The binder covered a patch of a PHD finger family protein from Klebsormidium nitens where hydrophobic side chains on short strands lie among loops rich in charged and polar residues. The binder was a nanobody, numbered here sequentially along its chain, as is the target.

Target sequence: MGGKKQKEFKDIPEYHINGQEGEDTTVKVGDCVIMRPDAGELPYIGKVEKLFVAGEGKKQEKIKARWYYRPSEAKGGRRAFHGKAELFLSDHYDEVWAEAIMGKCRVHSFKKYIQMEDLGENDFYCRFEYKAQTGAFVPDKVAVYCLCEMPYNPDDPMVQCEKCRDWYHLKCVNLTKSTVRKLEVFFCDLCQKEPQETVESGDENARS

Starting nanobody: EVQLVESGGGLVQAGGSLRLSCVASGIDIRSDLIAWYRQPPGNERDWVATIYLSVTDYADSVKGRFTVSRDNAKNTLYLQMNSLEPEDTATYYCWDRDNKIWGQGTLVTVSS

Predicted complex (target, then binder):
């Protein structure tokens, strides 16, 4: 007899955490979920790629999860520009029991996250994919700012120079939150030393 | 500067209830993994309960009797302990995993 352990599966449209109804307890493909860890450990965060029942009988709900890694969990560790809510979307997949889902969270694109005003405890962002085997990131190059030439960290406040349009960390230009709120306009040290082009120079470039 | 301070411990009879508090200062713990541990006399610290984001988890020995919660406005965590047993006697600590900071602990003694 062929000892094939064939898992029968059937895609299902949703899973109800603990049988509860509601948007916060209903899981669908594309949702992000918080998964039960070993005792005392940090829960896993995953994107639901597939939601199905497997095995004989229909009580065996499962998901195919694509794991998010926290910066501290990735090779190379947390860097100074990584935000507290930052996650990396990995190439690490698992099939796990849906009953291990503890709750839902939201993982936004970086662009959306930095524009949101109603962020809660379950809101994260992702701007990098992470190759779990090699430790490589995609993209491996991102825009940098300020004298320190670091990528943007939404937890680290910045101010924009009105002339060169670059962004500067407050501490890198010797400002505080209180001093920056007093400014109508900010010019970096280099732009303060040179004659300022007025807004009329922009008109000279119009229609060229 | 980051500091966790537990309170609410004391002597209680078996079957009684206590609510422990863990007040955080110097940092916002809203998104941190915060856990309660306990150390029985002469033993190692054991995990009791975790709160992380909107989810909670419990050791089997306390499930159904203990409830962890968070008040974000007060930057405070609570551990509601019901149906206390003498085996629950321990020093209870809160722990912020993200900052790797322990509180000083609060002693709970459950008399039979």
């Amino acid at each position: 007899m062929g000892g094939k352990k064939q898992k029968e599966f059937k895609d299902i449209p949703e899973y109800h955490i603990n049988g509860q109804e509601g948007e916060d307890t209903t899981v669908k493909v594309g949702d992000c979920v918080i998964m039960r860890p070993d005792a005392g450990e940090l829960p896993y965060i995953g994107k639901v790629e597939k939601l199905f029942v497997a095995g004989e009988g229909k009580k065996q709900e499962k998901i195919k999860a694509r794991w998010y890694y926290r910066p501290s969990e990735a090779k190379g560790g947390r860097r100074a520009f990584h935000g507290k809510a930052e996650l990396f979307l990995s190439d690490h997949y698992d099939e796990v029991w849906a009953e291990a889902i503890m709750g839902k969270c939201r993982v936004h694109s970086f662009k959306k996250y930095i524009q949101m005003e109603d962020l809660g405890e379950n809101d994260f962002y992702c701007r990098f994919e992470y190759k779990a085997q090699t430790g490589a990131f995609v993209p491996d190059k991102v825009a940098v700012y300020c004298l320190c030439e670091m990528p943007y960290n939404p937890d680290d406040p910045m101010v924009q120079c009105e002339k060169c349009r670059d962004w500067y960390h407050l501490k890198c230009v010797n400002l505080t939150k209180s001093t920056v709120r007093k400014l109508e306009v900010f010019f970096c040290d280099l732009c303060q030393k040179e004659p300022q082009e007025t807004v009329e120079s922009g008109d000279e470039n119009a229609r060229s | 500067e980051v500091q966790l301070v537990e309170s609410g411990g004391g002597l209680v009879q078996a079957g009684g209830s206590l609510r422990l508090s863990c007040v955080a200062s110097g940092i916002d713990i809203r998104s941190d993994l915060i856990a309660w541990y306990r150390q029985p006399p002469g033993n190692e610290r054991d995990w009791v309960a975790t709160i992380y984001l909107s989810v909670t988890d419990y050791a089997d020995s306390v499930k159904g009797r203990f409830t962890v919660s968070r008040d974000n406005a007060k930057n405070t965590l609570y551990l509601q302990m019901n149906s206390l047993e003498p085996e629950d006697t321990a020093t209870y600590y809160c722990w912020d995993r993200d900052n790797k900071i322990w509180g000083q602990g609060t002693l709970v003694t459950v008399s039979s």

At the start, the binder's CDR2 (Y52, L53, S54, V55 and D57) lay across target I34, R36, L42, P43, R70, M102, N122 and F124. Its CDR1 reached target L42, K84 and E121, and R97 in CDR3 also met L42. Each step altered the parent, meaning the best design up to that point. All structures and outcomes here were predicted by a model, and none was checked by experiment.

Step 1 made S54->I and D57->E in CDR2. Were the binder to take on both, the predicted result would be a large loss of binding. In the parent, S54 hydrogen-bonded to target N122, partly through backbone, while D57 formed a salt bridge with target R36 and touched M102. The variant could not be placed reliably. Isoleucine has no hydroxyl and glutamate holds its charge farther out, so either could have upset a closely fitted polar contact.

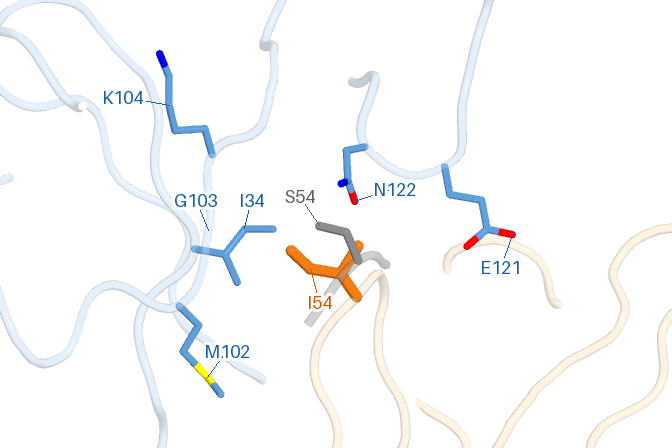
S54->I near target M102, E121 and N122, with the old side chain gray, the new one orange and target residues blue. In every panel, a dashed line is a polar contact in that particular model; the text goes by what most predictions agree on, which may be fewer bonds.

Step 2 paired D57->A with R97->H. If tested, this variant should come out far behind the parent. Alanine could not replace the charge pairing of D57 with target R36, and histidine offered less reach than the arginine that had rested against target L42. No trustworthy complex emerged, and the two effects could not be separated.

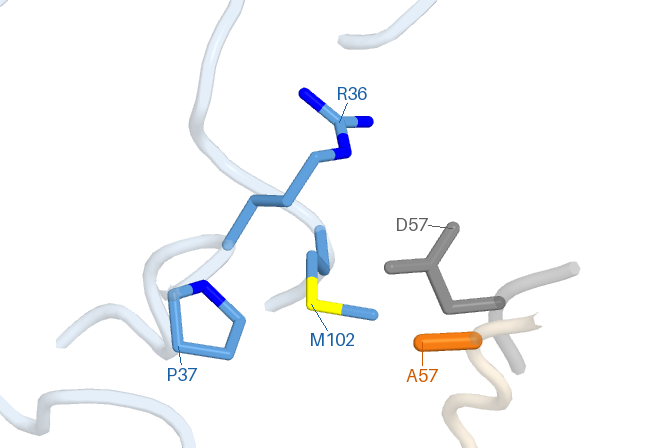
D57->A beside target R36, P37 and M102.

Step 3 made S31->G and D32->N in CDR1. This variant was predicted to be a stronger binder than the parent. Position 31 only grazed target K84, before and after. At position 32, a salt bridge to K84 became a hydrogen bond from the neutral amide. Binder R30 gained a backbone hydrogen bond to the same lysine, and binder K63 no longer sat close to the like charge of target R36. Glycine may have let the loop settle better around K84, though neither change was tried alone. Both were carried into the new parent.

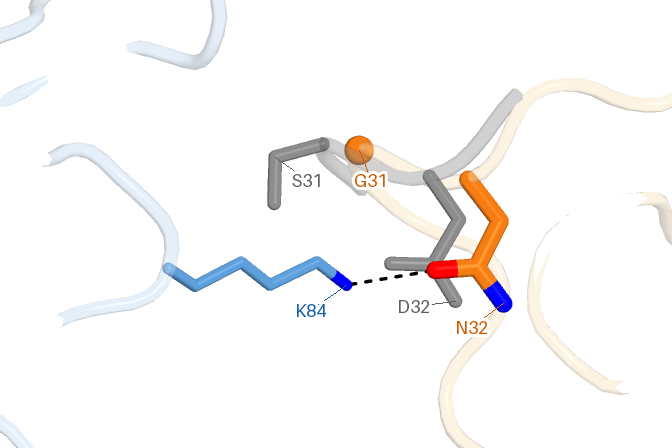
D32->N and S31->G next to target K84.

Step 4 made S54->T and V55->F in CDR2. With these, the binder was expected to bind less tightly. Threonine kept a hydrogen bond to target N122 and pressed against it, but the backbone hydrogen bond disappeared. Phenylalanine retained valine's contacts with target I34 and M102 and spread to G103 and N122. The extra bulk may have nudged the loop out of position, so that wider contact did not mean a better fit.

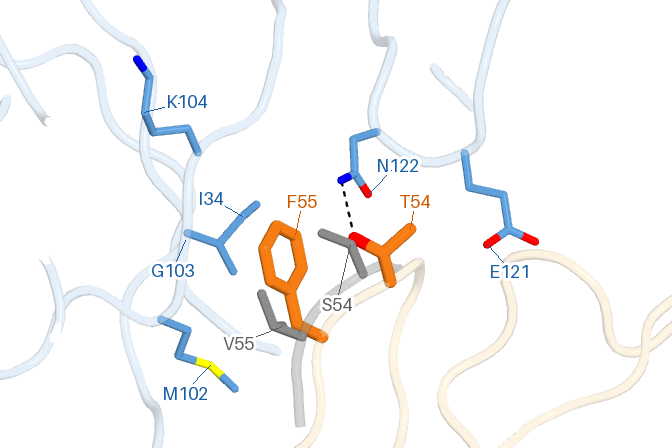
V55->F and S54->T among target I34, M102, G103 and N122.

Step 5 combined D57->L with R97->E. Introducing them was predicted to lower binding sharply. In this parent, D57 paired with target R36, and R97 formed a salt bridge with target E41 as well as leaning on L42. Leucine removed the first charge pair and glutamate reversed the charge in the second. The variant had no dependable binding position, and this step could not show which change mattered more.

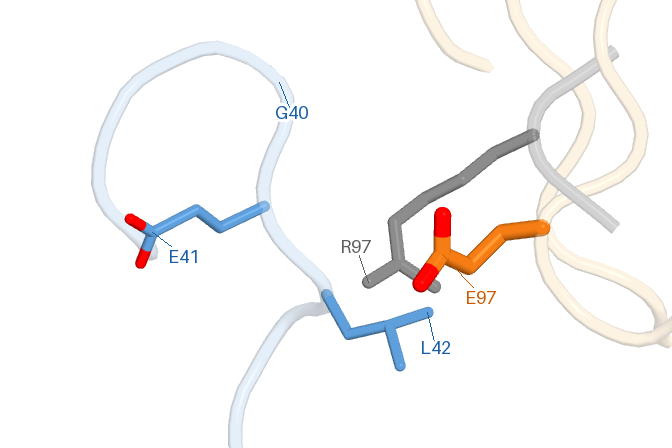
R97->E facing target G40, E41 and L42.

Step 6 made T50->K and L53->Y in CDR2. The modelled interaction lost much of its strength against the parent. T50 had only skimmed target G40, whereas L53 had nestled against target I34 and F124. No convincing arrangement was found for the variant. Tyrosine may have been too large and polar for that hydrophobic spot, or the long, charged lysine may have lacked room.

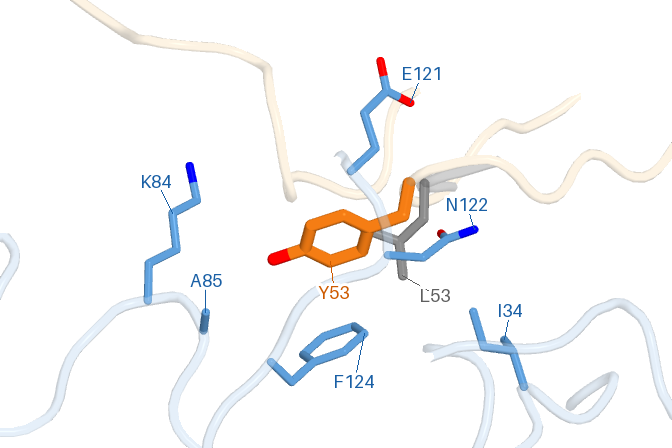
L53->Y by target I34, N122 and F124.

Step 7 made Y52->F in CDR2 and R97->F in CDR3. Were the binder to adopt them, the computed result would be a steep loss of binding. Y52 had lain against target L42 and P43 and hydrogen-bonded to target R70. Lacking the hydroxyl, F52 lost that bond and contacted I34, P43 and I45. F97 touched target G40 and L42 but gave up the salt bridge to E41.

Elsewhere, binder R30 traded its backbone bond to target K84 for contact with E121, and binder Y37 and N72 gained hydrogen bonds to the target's G40 backbone and E121, respectively. The binder had apparently shifted, and the new contacts did not seem to repay the polar ones lost.

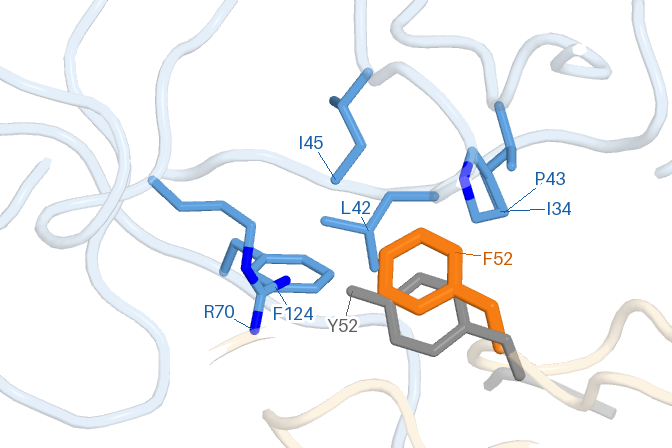
Y52->F among target I34, L42, P43, I45 and R70.

Step 8 paired N32->F with R97->K. If tested, this design should fall well behind the parent. Phenylalanine could not accept the hydrogen bond that N32 took from target K84. Lysine kept the positive charge that had paired with target E41, making it the milder change chemically, but the complex was too uncertain to show whether that contact survived.

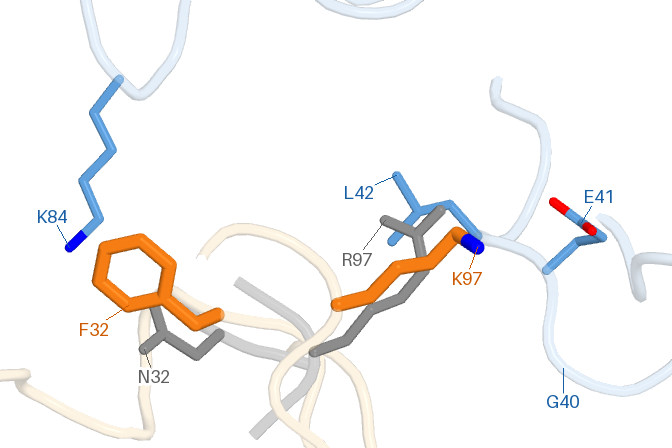
R97->K and N32->F, with target G40, E41, L42 and K84.

Step 9 made N32->D and S54->V. The variant was predicted to be a much weaker binder than the parent. Position 32, which had hydrogen-bonded to target K84, returned to its starting residue, while valine removed the serine hydroxyl beside target N122. No reliable placement was obtained. Since aspartate had formed a salt bridge to K84 in the starting design, valine was the likelier cause, although D32 now had a glycine neighbor.

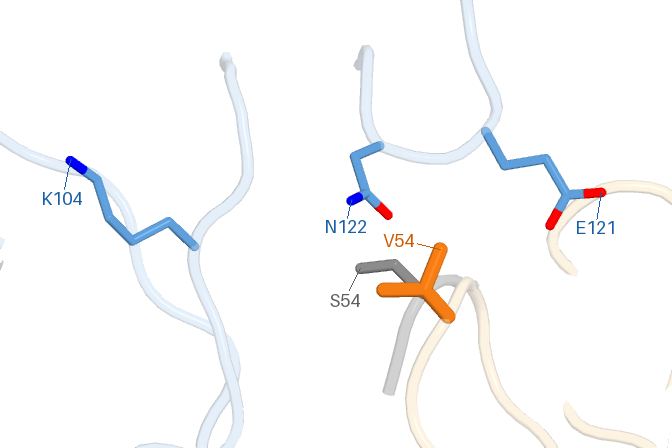
S54->V near target K104, E121 and N122.

Step 10 made S54->G and D57->S. With both, the binder was expected to bind far less tightly. Glycine left no side chain to bond with target N122, and serine lacked the charge that had held target R36. The model settled on no clear complex. As both replacements were smaller, lost polar contacts or a looser CDR2 seemed more plausible than crowding.

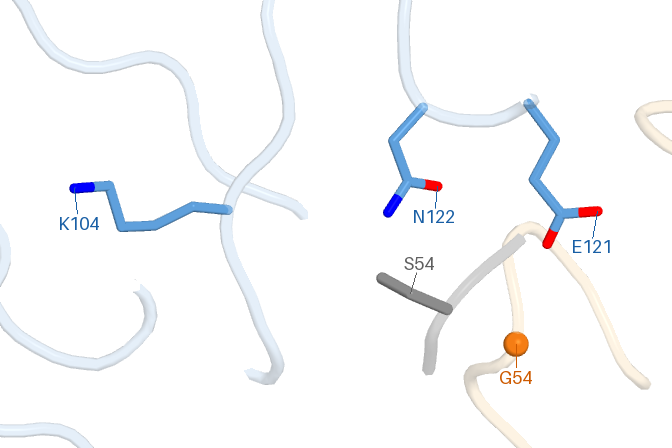
S54->G alongside target K104, E121 and N122.

Step 11 made R30->K and N32->Q in CDR1. Introducing these was predicted to lower binding to the target. The backbone hydrogen bond from R30 to target K84 vanished, and K30 merely brushed target E121. Q32, one carbon longer than asparagine, lost the hydrogen bond to K84 and made no consistent contact. Binder Y52 gained some packing against target R70. Though conservative, the pair appeared to loosen the hold of CDR1 on K84.

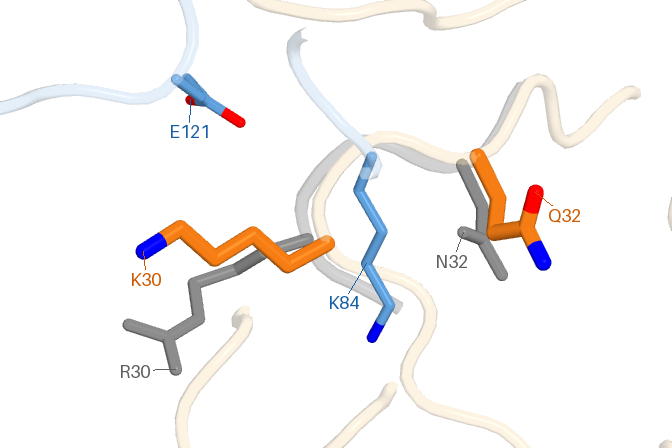
R30->K and N32->Q, with target K84 and E121.

Step 12 combined N32->E with Y52->Q. The computed interaction was far weaker than the parent's. Glutamate could in principle pair with target K84, but it was longer than the asparagine that had bonded there. Glutamine removed the ring that had covered target L42 and P43, along with the hydroxyl bonded to target R70. That looked the larger loss, but no credible complex was available to confirm it.

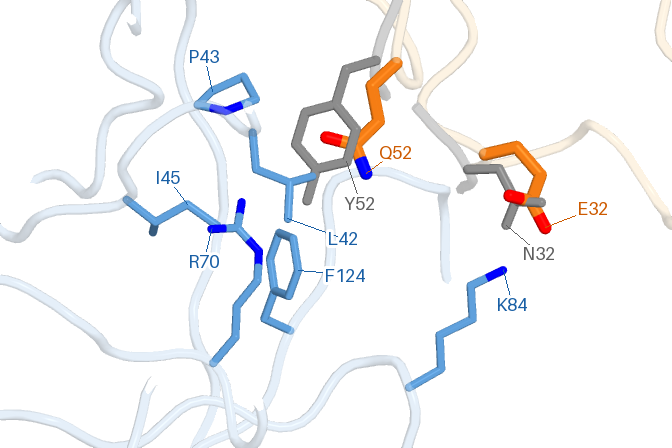
Y52->Q and N32->E, laid onto the parent's pose, near target L42, P43, R70 and K84.

Step 13 made S54->I and T56->I in CDR2. Were the binder to carry both, the expected result would be a large drop in binding. T56 had been in only faint contact with target M102, while S54 had hydrogen-bonded to target N122. The variant's position could not be established. With isoleucine at 54 shared by step 1, a bulky nonpolar side chain beside N122 was the more likely problem.

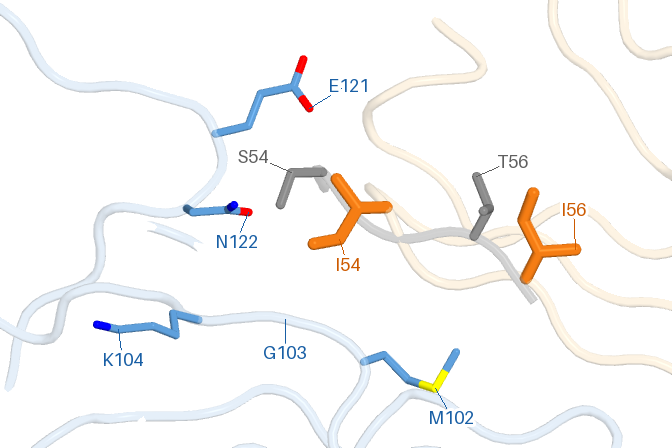
S54->I and T56->I close to target M102, G103 and N122.

Step 14 made R97->E and D98->E in CDR3. If tested, this variant should come out ahead of the parent. E97 stayed against target L42 but lost the salt bridge to E41. D98 had hardly reached target K84, whereas the longer E98 formed a salt bridge with it. Binder R30 lost its backbone bond to K84. The new charge pair plausibly outweighed these losses, though its effect was not isolated. The tolerance of E97 here also pointed to D57->L as the trouble in step 5. Both changes passed into the new parent.

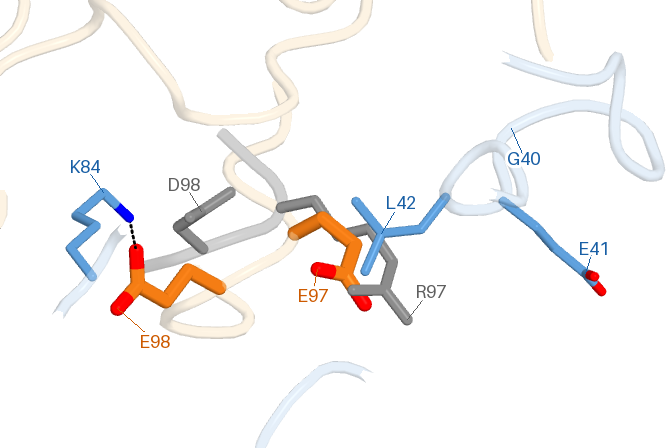
R97->E and D98->E, with target G40, E41, L42 and K84.

Step 15 made S54->T and D57->L. This variant was predicted to be a far weaker binder than the parent, and it had no well-defined placement. S54 had bonded to target N122, and D57 had lain against target R36 and M102 while pairing with the R36 charge. Threonine had still allowed a complex in step 4, so losing the aspartate was probably the heavier cost.

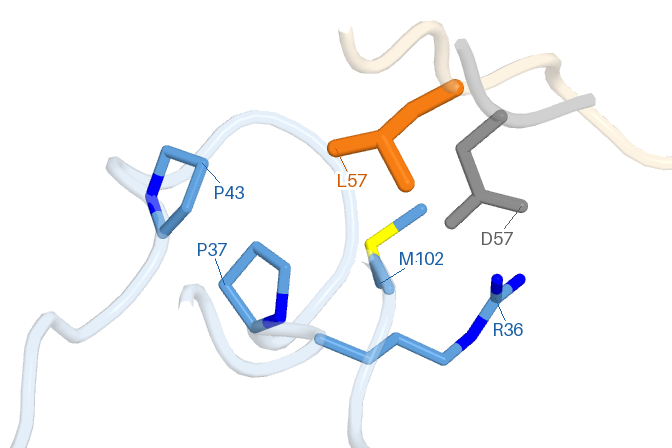
D57->L beside target R36, P43 and M102.

The best design overall came from step 14 and carried S31->G, D32->N, R97->E and D98->E. It was predicted to bind better than the start, with moderate confidence in its interface.

Final nanobody: EVQLVESGGGLVQAGGSLRLSCVASGIDIRGNLIAWYRQPPGNERDWVATIYLSVTDYADSVKGRFTVSRDNAKNTLYLQMNSLEPEDTATYYCWDEENKIWGQGTLVTVSS

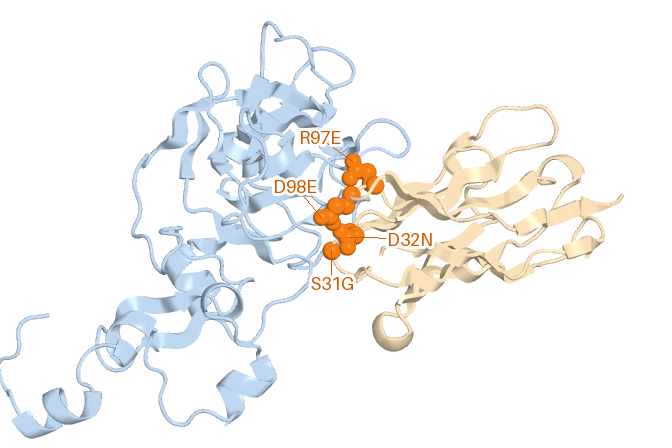
The whole final complex, with the target pale blue, the binder pale orange and side chains that differ from the start as orange spheres.

Because changes always came in pairs, the preferences of single positions remained inferences. The predictions favored keeping the starting CDR2: a small hydroxyl side chain at 54 for target N122, aspartate at 57 for target R36, and tyrosine at 52, with its ring against target L42 and P43 and its hydroxyl toward target R70. Modest aliphatic residues at 53 and 55 suited target I34, F124 and M102. Binder L33 against target L42, W47 against target A39 and G40, and the salt bridge from binder R70 to target E121 were present at both start and finish, but were never varied.

The predicted gains both came around target K84, favoring asparagine at 32 beside glycine at 31, and a glutamate at 98 long enough to reach the lysine. Position 97 contacted target L42 as either arginine or glutamate and did not appear to need a positive charge. The predictions argued against replacing S54 or D57, even conservatively, and against pairs that put larger rings at 53 or 55, removed the tyrosine at 52 or lengthened the side chain at 32.